# Mutating a minibinder against a PIN domain-containing protein

The target was a PIN domain-containing protein from the TACK group.

Target sequence: MSVYDTRFFFEHYYSRDEETLKRTKTELRRRGRKYVSSVTIHEVYRLTLEKEGRAVAELRVSLLEKDFKVIPVDAELAKLSAELRHKYRIPMADSIIAATAKRLSAACVTDDPHLTRIKEIKTRWI

Starting binder sequence: DDEDMFELKRRVVEILMENPGDDEKAKRFIRKNASKKQSGRLLDMLAKLNTEVREILELVEAQQ

Computed backbone of the complex, before any changes:
């Protein structure tokens, strides 16, 4: 079970390094349940809207929803994320992604130091 | 990106979504409706998007 940080999708969509693209493609083929926070949907949509326009943003989000399970931010998850944000002094989006990984007992796929230093979760990178 | 390019991108995505994984109709649209300068950018975008679509379709089909 894995929860994907927005950083993964940015690399998959925009990296110019062929080795990185090989690794992101291999990760997408990984067996097991794949999860994203709804905050990651927000970030992918906003970034794609800025760079490519609305039609591409809608397409990418629809593709994510087909292959990943989207985890909403309910009140219990919001409180957990606030505890993590308070303890580690991390940005809100990172705290929500970490809280999602903790709730699911899933590895968080990220190289972001804000996430890799959180003791309550397991992280890995591609 | 001007309004013409934005609209061309929108139409290309619409055609691709109607024919997921098969970019031939979108290529024809680009050749008929875009300038030579616009066509290069649109074809690059289309190839990238079609690859993204095919990757997901293959993964979803493999899970059945």
């Amino acid at each position: 079970m894995s929860v994907y940080d927005t950083r993964f999708f940015f690399e998959h969509y925009y990296s110019r390094d062929e080795e990185t693209l090989k690794r992101t493609k291999t990760e997408l083929r990984r067996r097991g349940r794949k999860y994203v926070s709804s905050v990651t949907i927000h970030e992918v949509y906003r970034l794609t809207l800025e760079k490519e326009g609305r039609a591409v943003a809608e397409l990418r989000v629809s593709l994510l929803e087909k292959d990943f399970k989207v985890i909403p931010v309910d009140a219990e998850l919001a409180k957990l994320s606030a505890e993590l944000r308070h303890k580690y002094r991390i940005p809100m989006a990172d705290s929500i992604i970490a809280a999602t990984a903790k709730r699911l007992s899933a590895a968080c796929v990220t190289d972001d130091p804000h996430l890799t230093r959180i003791k309550e979760i397991k992280t890995r990178w591609i | 990106d001007d309004e013409d390019m934005f609209e061309l991108k929108r139409r290309v995505v619409e055609i691709l979504m109607e024919n997921p994984g098969d970019d031939e109709k979108a290529k024809r649209f680009i050749r008929k409706n875009a300038s030579k300068k616009q066509s290069g950018r649109l074809l690059d975008m289309l190839a990238k998007l079609n690859t993204e679509v095919r990757e997901i379709l293959e993964l979803v089909e493999a899970q059945q």

Every structure here was modelled and every verdict on binding was predicted from those models, with nothing measured.

## Val53Gly

Against the target, Val53Gly made for a worse predicted binder. In the parent (the best design so far, here the starting one), Val53 on helix 3 rested against target Leu59 and Leu63. The variant could not be placed reliably, but glycine probably gave up that hydrophobic contact and may also have loosened the helix.

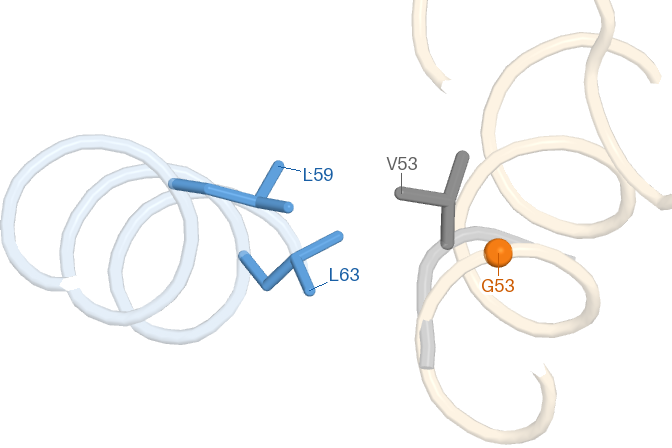
Val53Gly beside target Leu59 and Leu63, with the old side chain in gray, the new in orange and target residues in blue. In every panel, a dashed line is a polar contact in that particular model; the text counts only contacts that most of the models share.

## Lys48Met

The Lys48Met mutant was expected to bind about as well as the parent. Lys48, on helix 3, had hydrogen-bonded to the backbone of target Tyr13 while lying near the positive charge of target Arg60. Methionine only brushed target Glu52, Val56 and Arg60, and binder Lys9, Met45 and Gln63 picked up contacts. Those gains and the relief of repulsion may have offset the lost bond. The mutation was not kept.

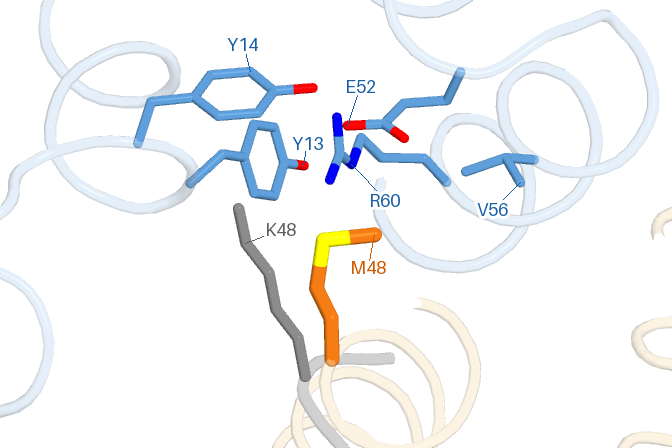
Lys48Met with target Tyr13, Glu52, Val56 and Arg60.

## Lys48Ser + Ile56Phe

With the binder carrying Lys48Ser + Ile56Phe, its affinity was predicted to fall. Lys48 had reached the backbone of target Tyr13, and Ile56, further along helix 3, had lain against target Leu63 and Asp67. Serine may have been too short or phenylalanine too bulky, but no dependable model emerged and neither mutation could be singled out.

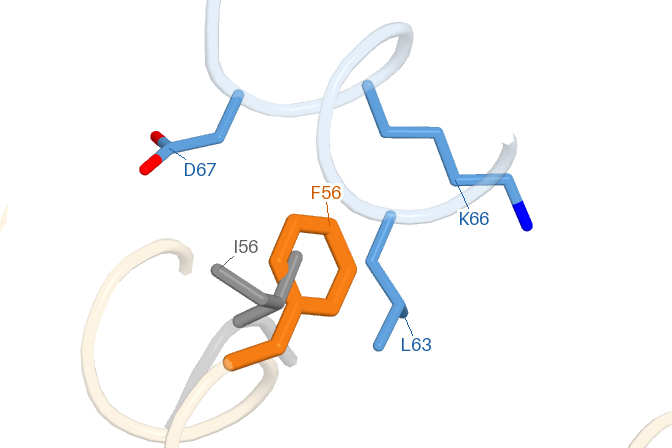
Ile56Phe with target Leu63, Lys66 and Asp67.

## Ile56Arg

Relative to the parent, Ile56Arg seemed to leave predicted complex formation about the same. Arginine could in principle pair with target Asp67, at the cost of isoleucine's compact fit against target Leu63. The modelled arrangement was too uncertain to show such a trade, and the parent was retained.

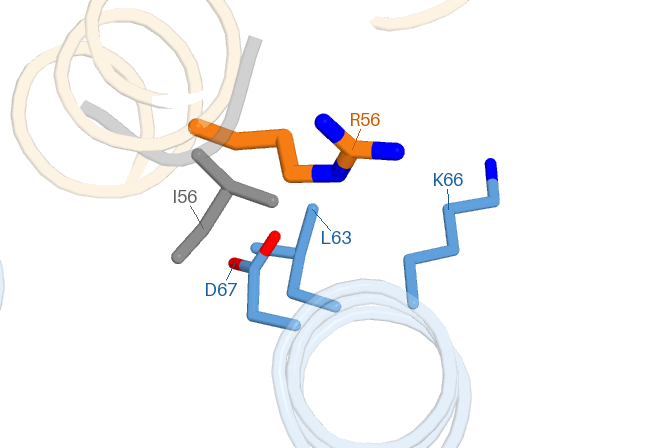
Ile56Arg with target Leu63, Lys66 and Asp67.

## Glu52Arg

Glu52Arg made the computed interaction weaker than the parent's. Binder Glu52, on helix 3, had leaned on target Tyr13 and formed a salt bridge with target Arg60. Although the variant's placement was unresolved, reversing the charge presumably turned that attraction into repulsion.

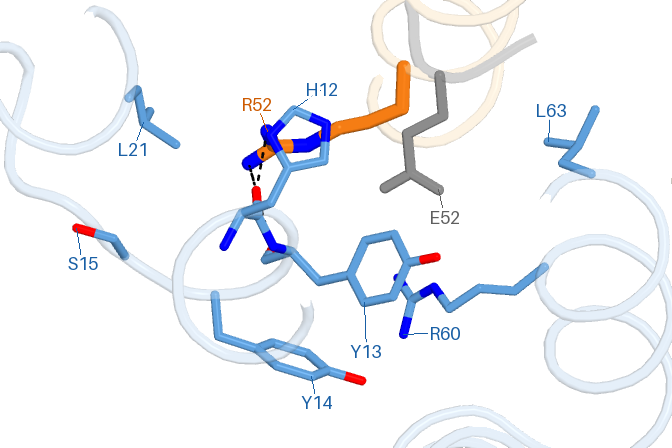
Glu52Arg with target His12, Tyr13, Arg60 and Leu63.

## Phe6Glu

Phe6Glu made for a better predicted binder. On helix 1, Phe6 had sat against target Gly53, a loop residue. Glutamate made only glancing contact with target Glu52, Gly53 and Arg54, while binder Lys9 gained a hydrogen bond to the backbone of target Glu52. A polar side chain may have suited this charged stretch better than a hydrophobic ring, though such light contacts did not fully explain the gain. This variant became the parent.

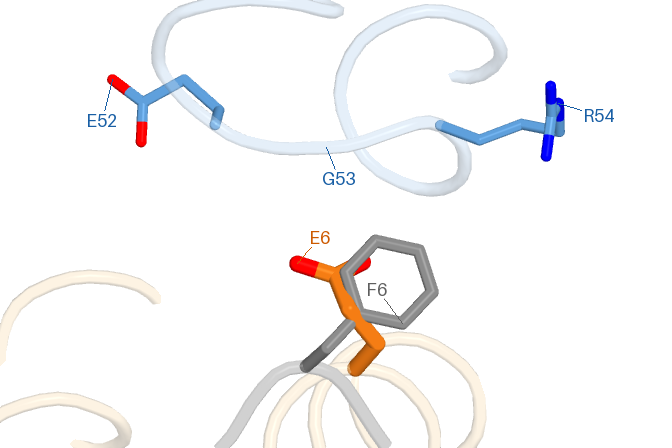
Phe6Glu with target Glu52, Gly53 and Arg54.

## Glu52Phe

The Glu52Phe mutant was expected to bind far less avidly than the new parent. A ring might have replaced glutamate's packing against target Tyr13, but not its salt bridge to target Arg60. No trustworthy structure was obtained, yet the losses with both arginine and phenylalanine suggested that the negative charge mattered here.

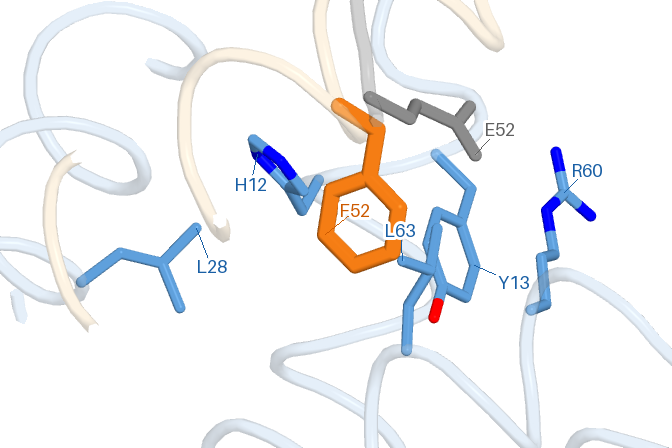
Glu52Phe with target His12, Tyr13, Arg60 and Leu63.

## Leu59Phe

With Leu59Phe in the binder, predicted affinity fell. Binder Leu59, late in helix 3, had nestled among target Leu28, Arg29 and Asp67. Phenylalanine is also hydrophobic, so its larger, flatter shape was the likelier problem, although the model did not settle where it lay.

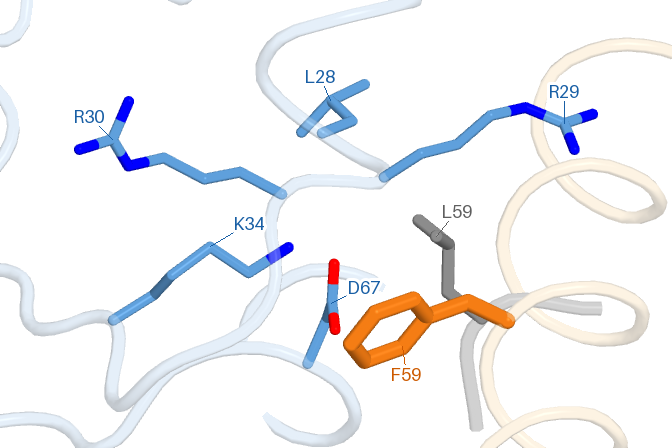
Leu59Phe with target Leu28, Arg29 and Asp67.

## Val53Leu

Relative to the parent, Val53Leu seemed to strongly disfavor complex formation in the prediction. Valine had fitted against target Leu59 and Leu63, whereas the leucine variant had no reliable bound arrangement. Since glycine had also fared worse, this site appeared to need a hydrophobic side chain close to valine's size.

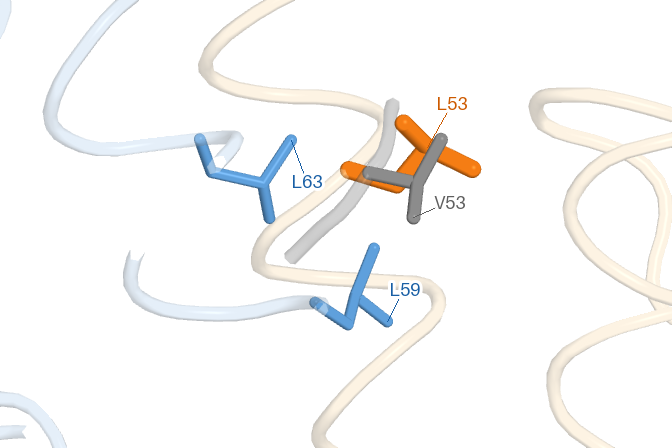
Val53Leu with target Leu59 and Leu63.

## Val13Asn

Val13Asn weakened the modelled interaction with the target. Val13, on helix 1, had covered target Ala55 and Leu59. Asparagine's position was uncertain, but its amide would probably have shed water there without finding hydrogen-bond partners in those nonpolar side chains.

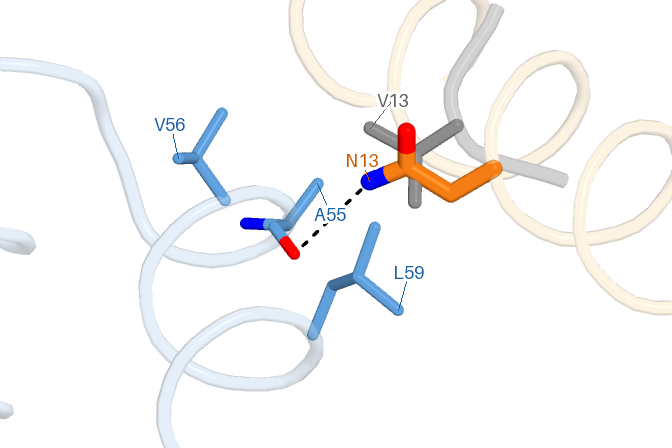
Val13Asn with target Ala55, Val56 and Leu59.

## Leu49Phe

Against the target, Leu49Phe made for a worse predicted binder. Leu49, on helix 3, had pressed against target Val56 and Leu59. The variant gave no firm structure, so crowding of this hydrophobic patch by the rigid ring remained only a plausible explanation.

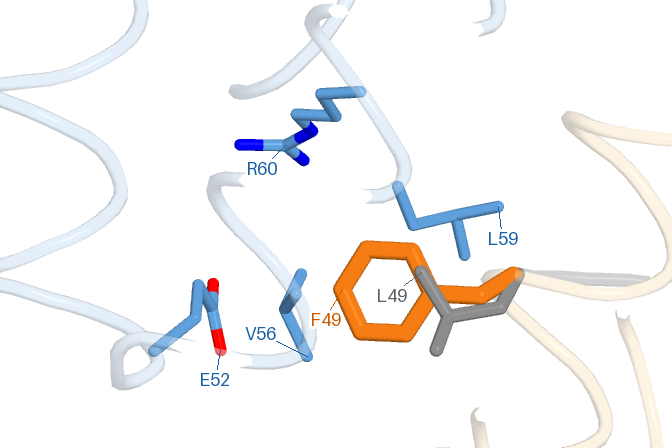
Leu49Phe with target Glu52, Val56, Leu59 and Arg60.

## Met17Tyr + Glu55Thr

The Met17Tyr + Glu55Thr mutant was expected to bind less avidly than the parent. Met17, on helix 1, had touched target Leu59, while Glu55, on helix 3, had hydrogen-bonded to target His12 and rested on target Leu28. Tyrosine may have been too broad, or threonine too short. With both changed and no clear model, the cause stayed open.

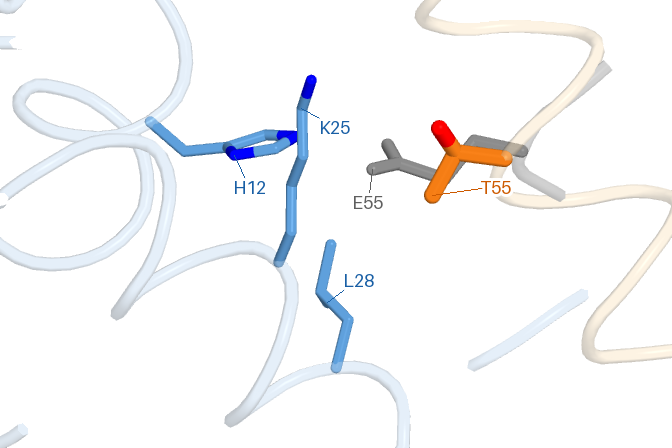
Glu55Thr with target His12, Lys25 and Leu28.

## Leu49Phe + Val60Glu

When the binder carried Leu49Phe + Val60Glu, its computed affinity dropped. Val60, on helix 3, had only grazed target Lys66, so glutamate offered a possible charge pair, but the modelling could not confirm one. Leu49Phe had already been unfavorable alone, perhaps by disturbing the fit against target Val56 and Leu59, and Val60Glu did not rescue it.

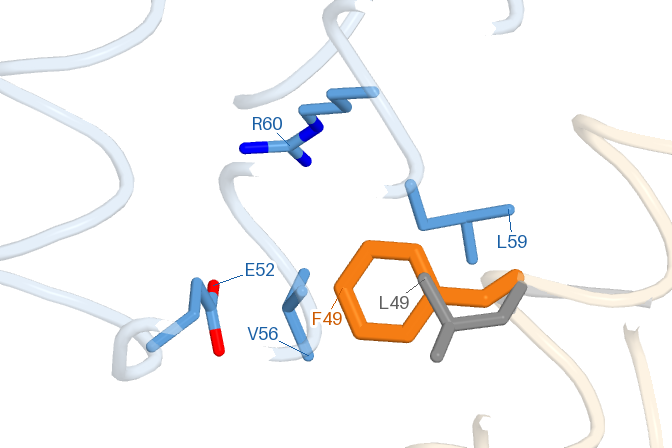
Leu49Phe beside target Val56, Leu59 and Arg60.

## Gln63Met

Relative to the parent, Gln63Met was predicted to disfavor complex formation. Gln63, near the binder's C-terminus, had made slight contact with target Asp67. A polar amide may be a better neighbor for that acid than methionine, but the faint contact and the variant's uncertain placement left the loss largely unexplained.

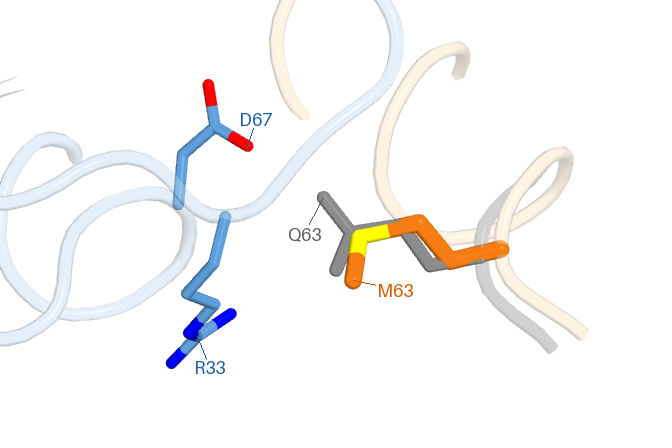
Gln63Met with target Arg33 and Asp67.

## Glu55Phe

Relative to the parent, Glu55Phe made the predicted interaction stronger. Glutamate had hydrogen-bonded to target His12 and touched target Leu28, whereas the ring lay against both and also reached target Lys25. Elsewhere, binder Lys48 lost its bond to the target Tyr13 backbone, and binder Ile56 lost contact with target Asp67. Broader packing over histidine, leucine and the hydrocarbon stem of lysine apparently outweighed these losses. The variant became the parent, carrying Phe6Glu + Glu55Phe.

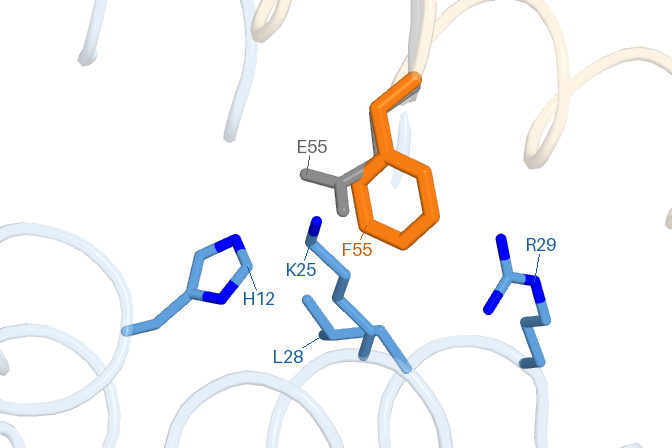
Glu55Phe with target His12, Lys25, Leu28 and Arg29.

## Val53Leu with Phe55 in place

On this parent, Val53Leu made for a far worse predicted binder. Valine had engaged target Leu59 and Leu63, but leucine merely skimmed the latter. Binder Ile56 also lost contact with target Lys66, although binder Glu6 gained one with target Gly53. That a larger residue made less contact suggested a poor fit that shifted the helix.

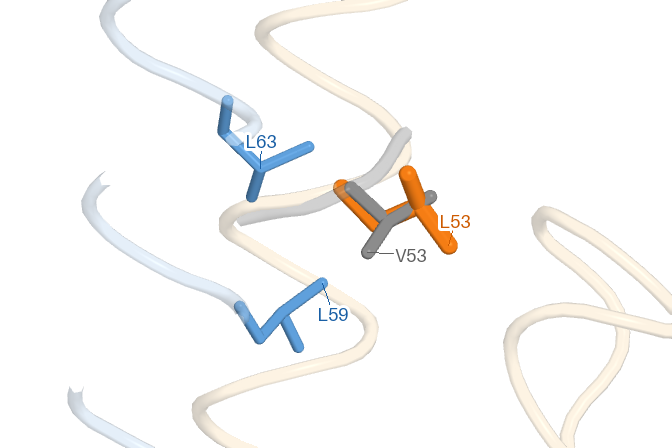
Val53Leu beside target Leu59 and Leu63.

## Glu6Gly

The Glu6Gly mutant was expected to bind less avidly than the parent. In this parent, Glu6 hydrogen-bonded to the backbone of target Arg54 and Ala55, whereas glycine kept no lasting contact. A carboxylate can accept hydrogen bonds from exposed backbone amides at the start of a helix, so glutamate probably contributed more than the mere removal of phenylalanine. Glycine's flexibility may have added to the cost.

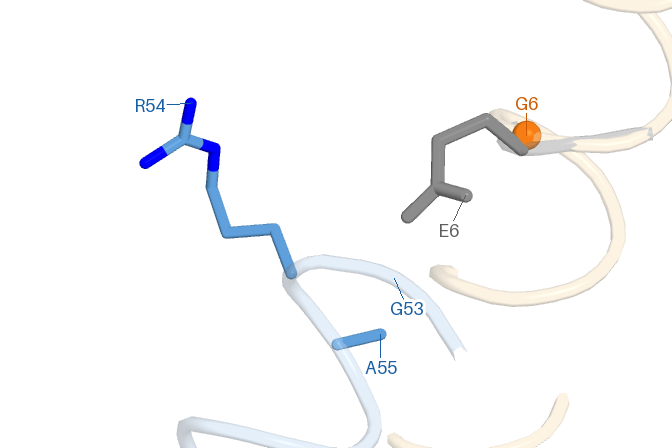
Glu6Gly with target Gly53, Arg54 and Ala55.

## Lys48Met + Ile56Arg

With the binder carrying Lys48Met + Ile56Arg, its predicted affinity rose sharply. In the parent, Lys48 had formed a salt bridge with target Glu52 but remained close to target Arg60. Methionine rested against that glutamate with no charge to repel the arginine. Ile56 had contacted target Leu63 and Lys66, while Arg56 lay along target Leu63 and Asp67 and formed a salt bridge with the latter. Binder Glu6 also gained packing against target Arg54, although binder Val53 lost its contacts with target Leu59 and Leu63, and binder Leu59 parted from target Asp67.

Each mutation alone had made little difference to the starting design. The gain may therefore have depended on their pairing, on the Glu6 and Phe55 now present, or on both. The two were kept.

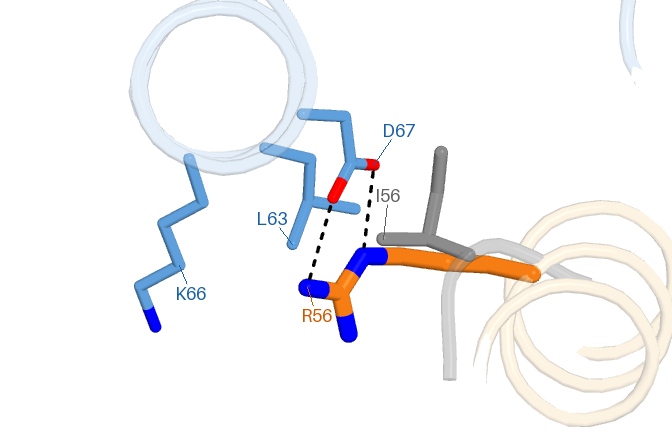
Ile56Arg beside target Leu63, Lys66 and Asp67.

## Phe6Glu + Lys48Met + Glu55Phe + Ile56Arg

This combination was the best design overall, and it was predicted to bind far better than the start.

Final sequence: DDEDMEELKRRVVEILMENPGDDEKAKRFIRKNASKKQSGRLLDMLAMLNTEVRFRLELVEAQQ

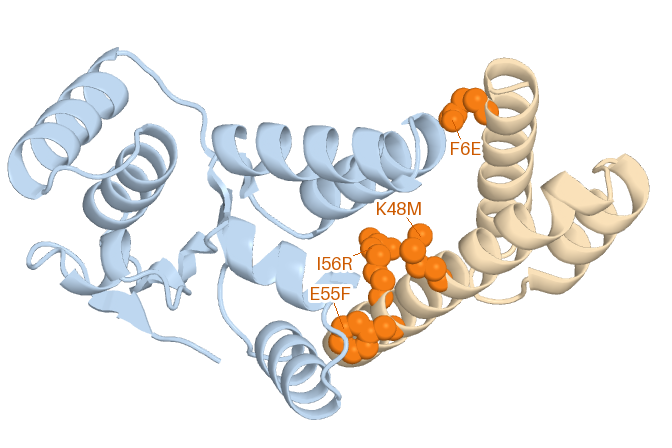
The whole final complex, with the target in pale blue, the binder in pale orange and the mutated side chains as orange spheres.

## What the predictions favored

The predictions favored aliphatic side chains over target Ala55, Val56 and Leu59, supplied by binder Val13, Met17, Met45 and Leu49. Valine was preferred to both glycine and leucine at binder position 53, even though its contacts were absent from the final model. An aromatic ring suited binder position 55, against target His12, Lys25 and Leu28, while leucine was the better fit at binder position 59.

Around this packing, the models favored complementary charges: binder Glu52 with target Arg60, and binder Arg56 with target Asp67, the latter alongside a neutral Met48 in the binder. Binder Glu58 also paired with target Arg29, but was never varied. At binder position 6, glutamate was preferred, and in the final model it bonded to the backbone of target Arg54 and Ala55.

On the binder, the predictions argued against removing the acid at 52, placing asparagine at 13, using glycine at 6 or methionine at 63, and enlarging the leucines at 49 or 59 to phenylalanine.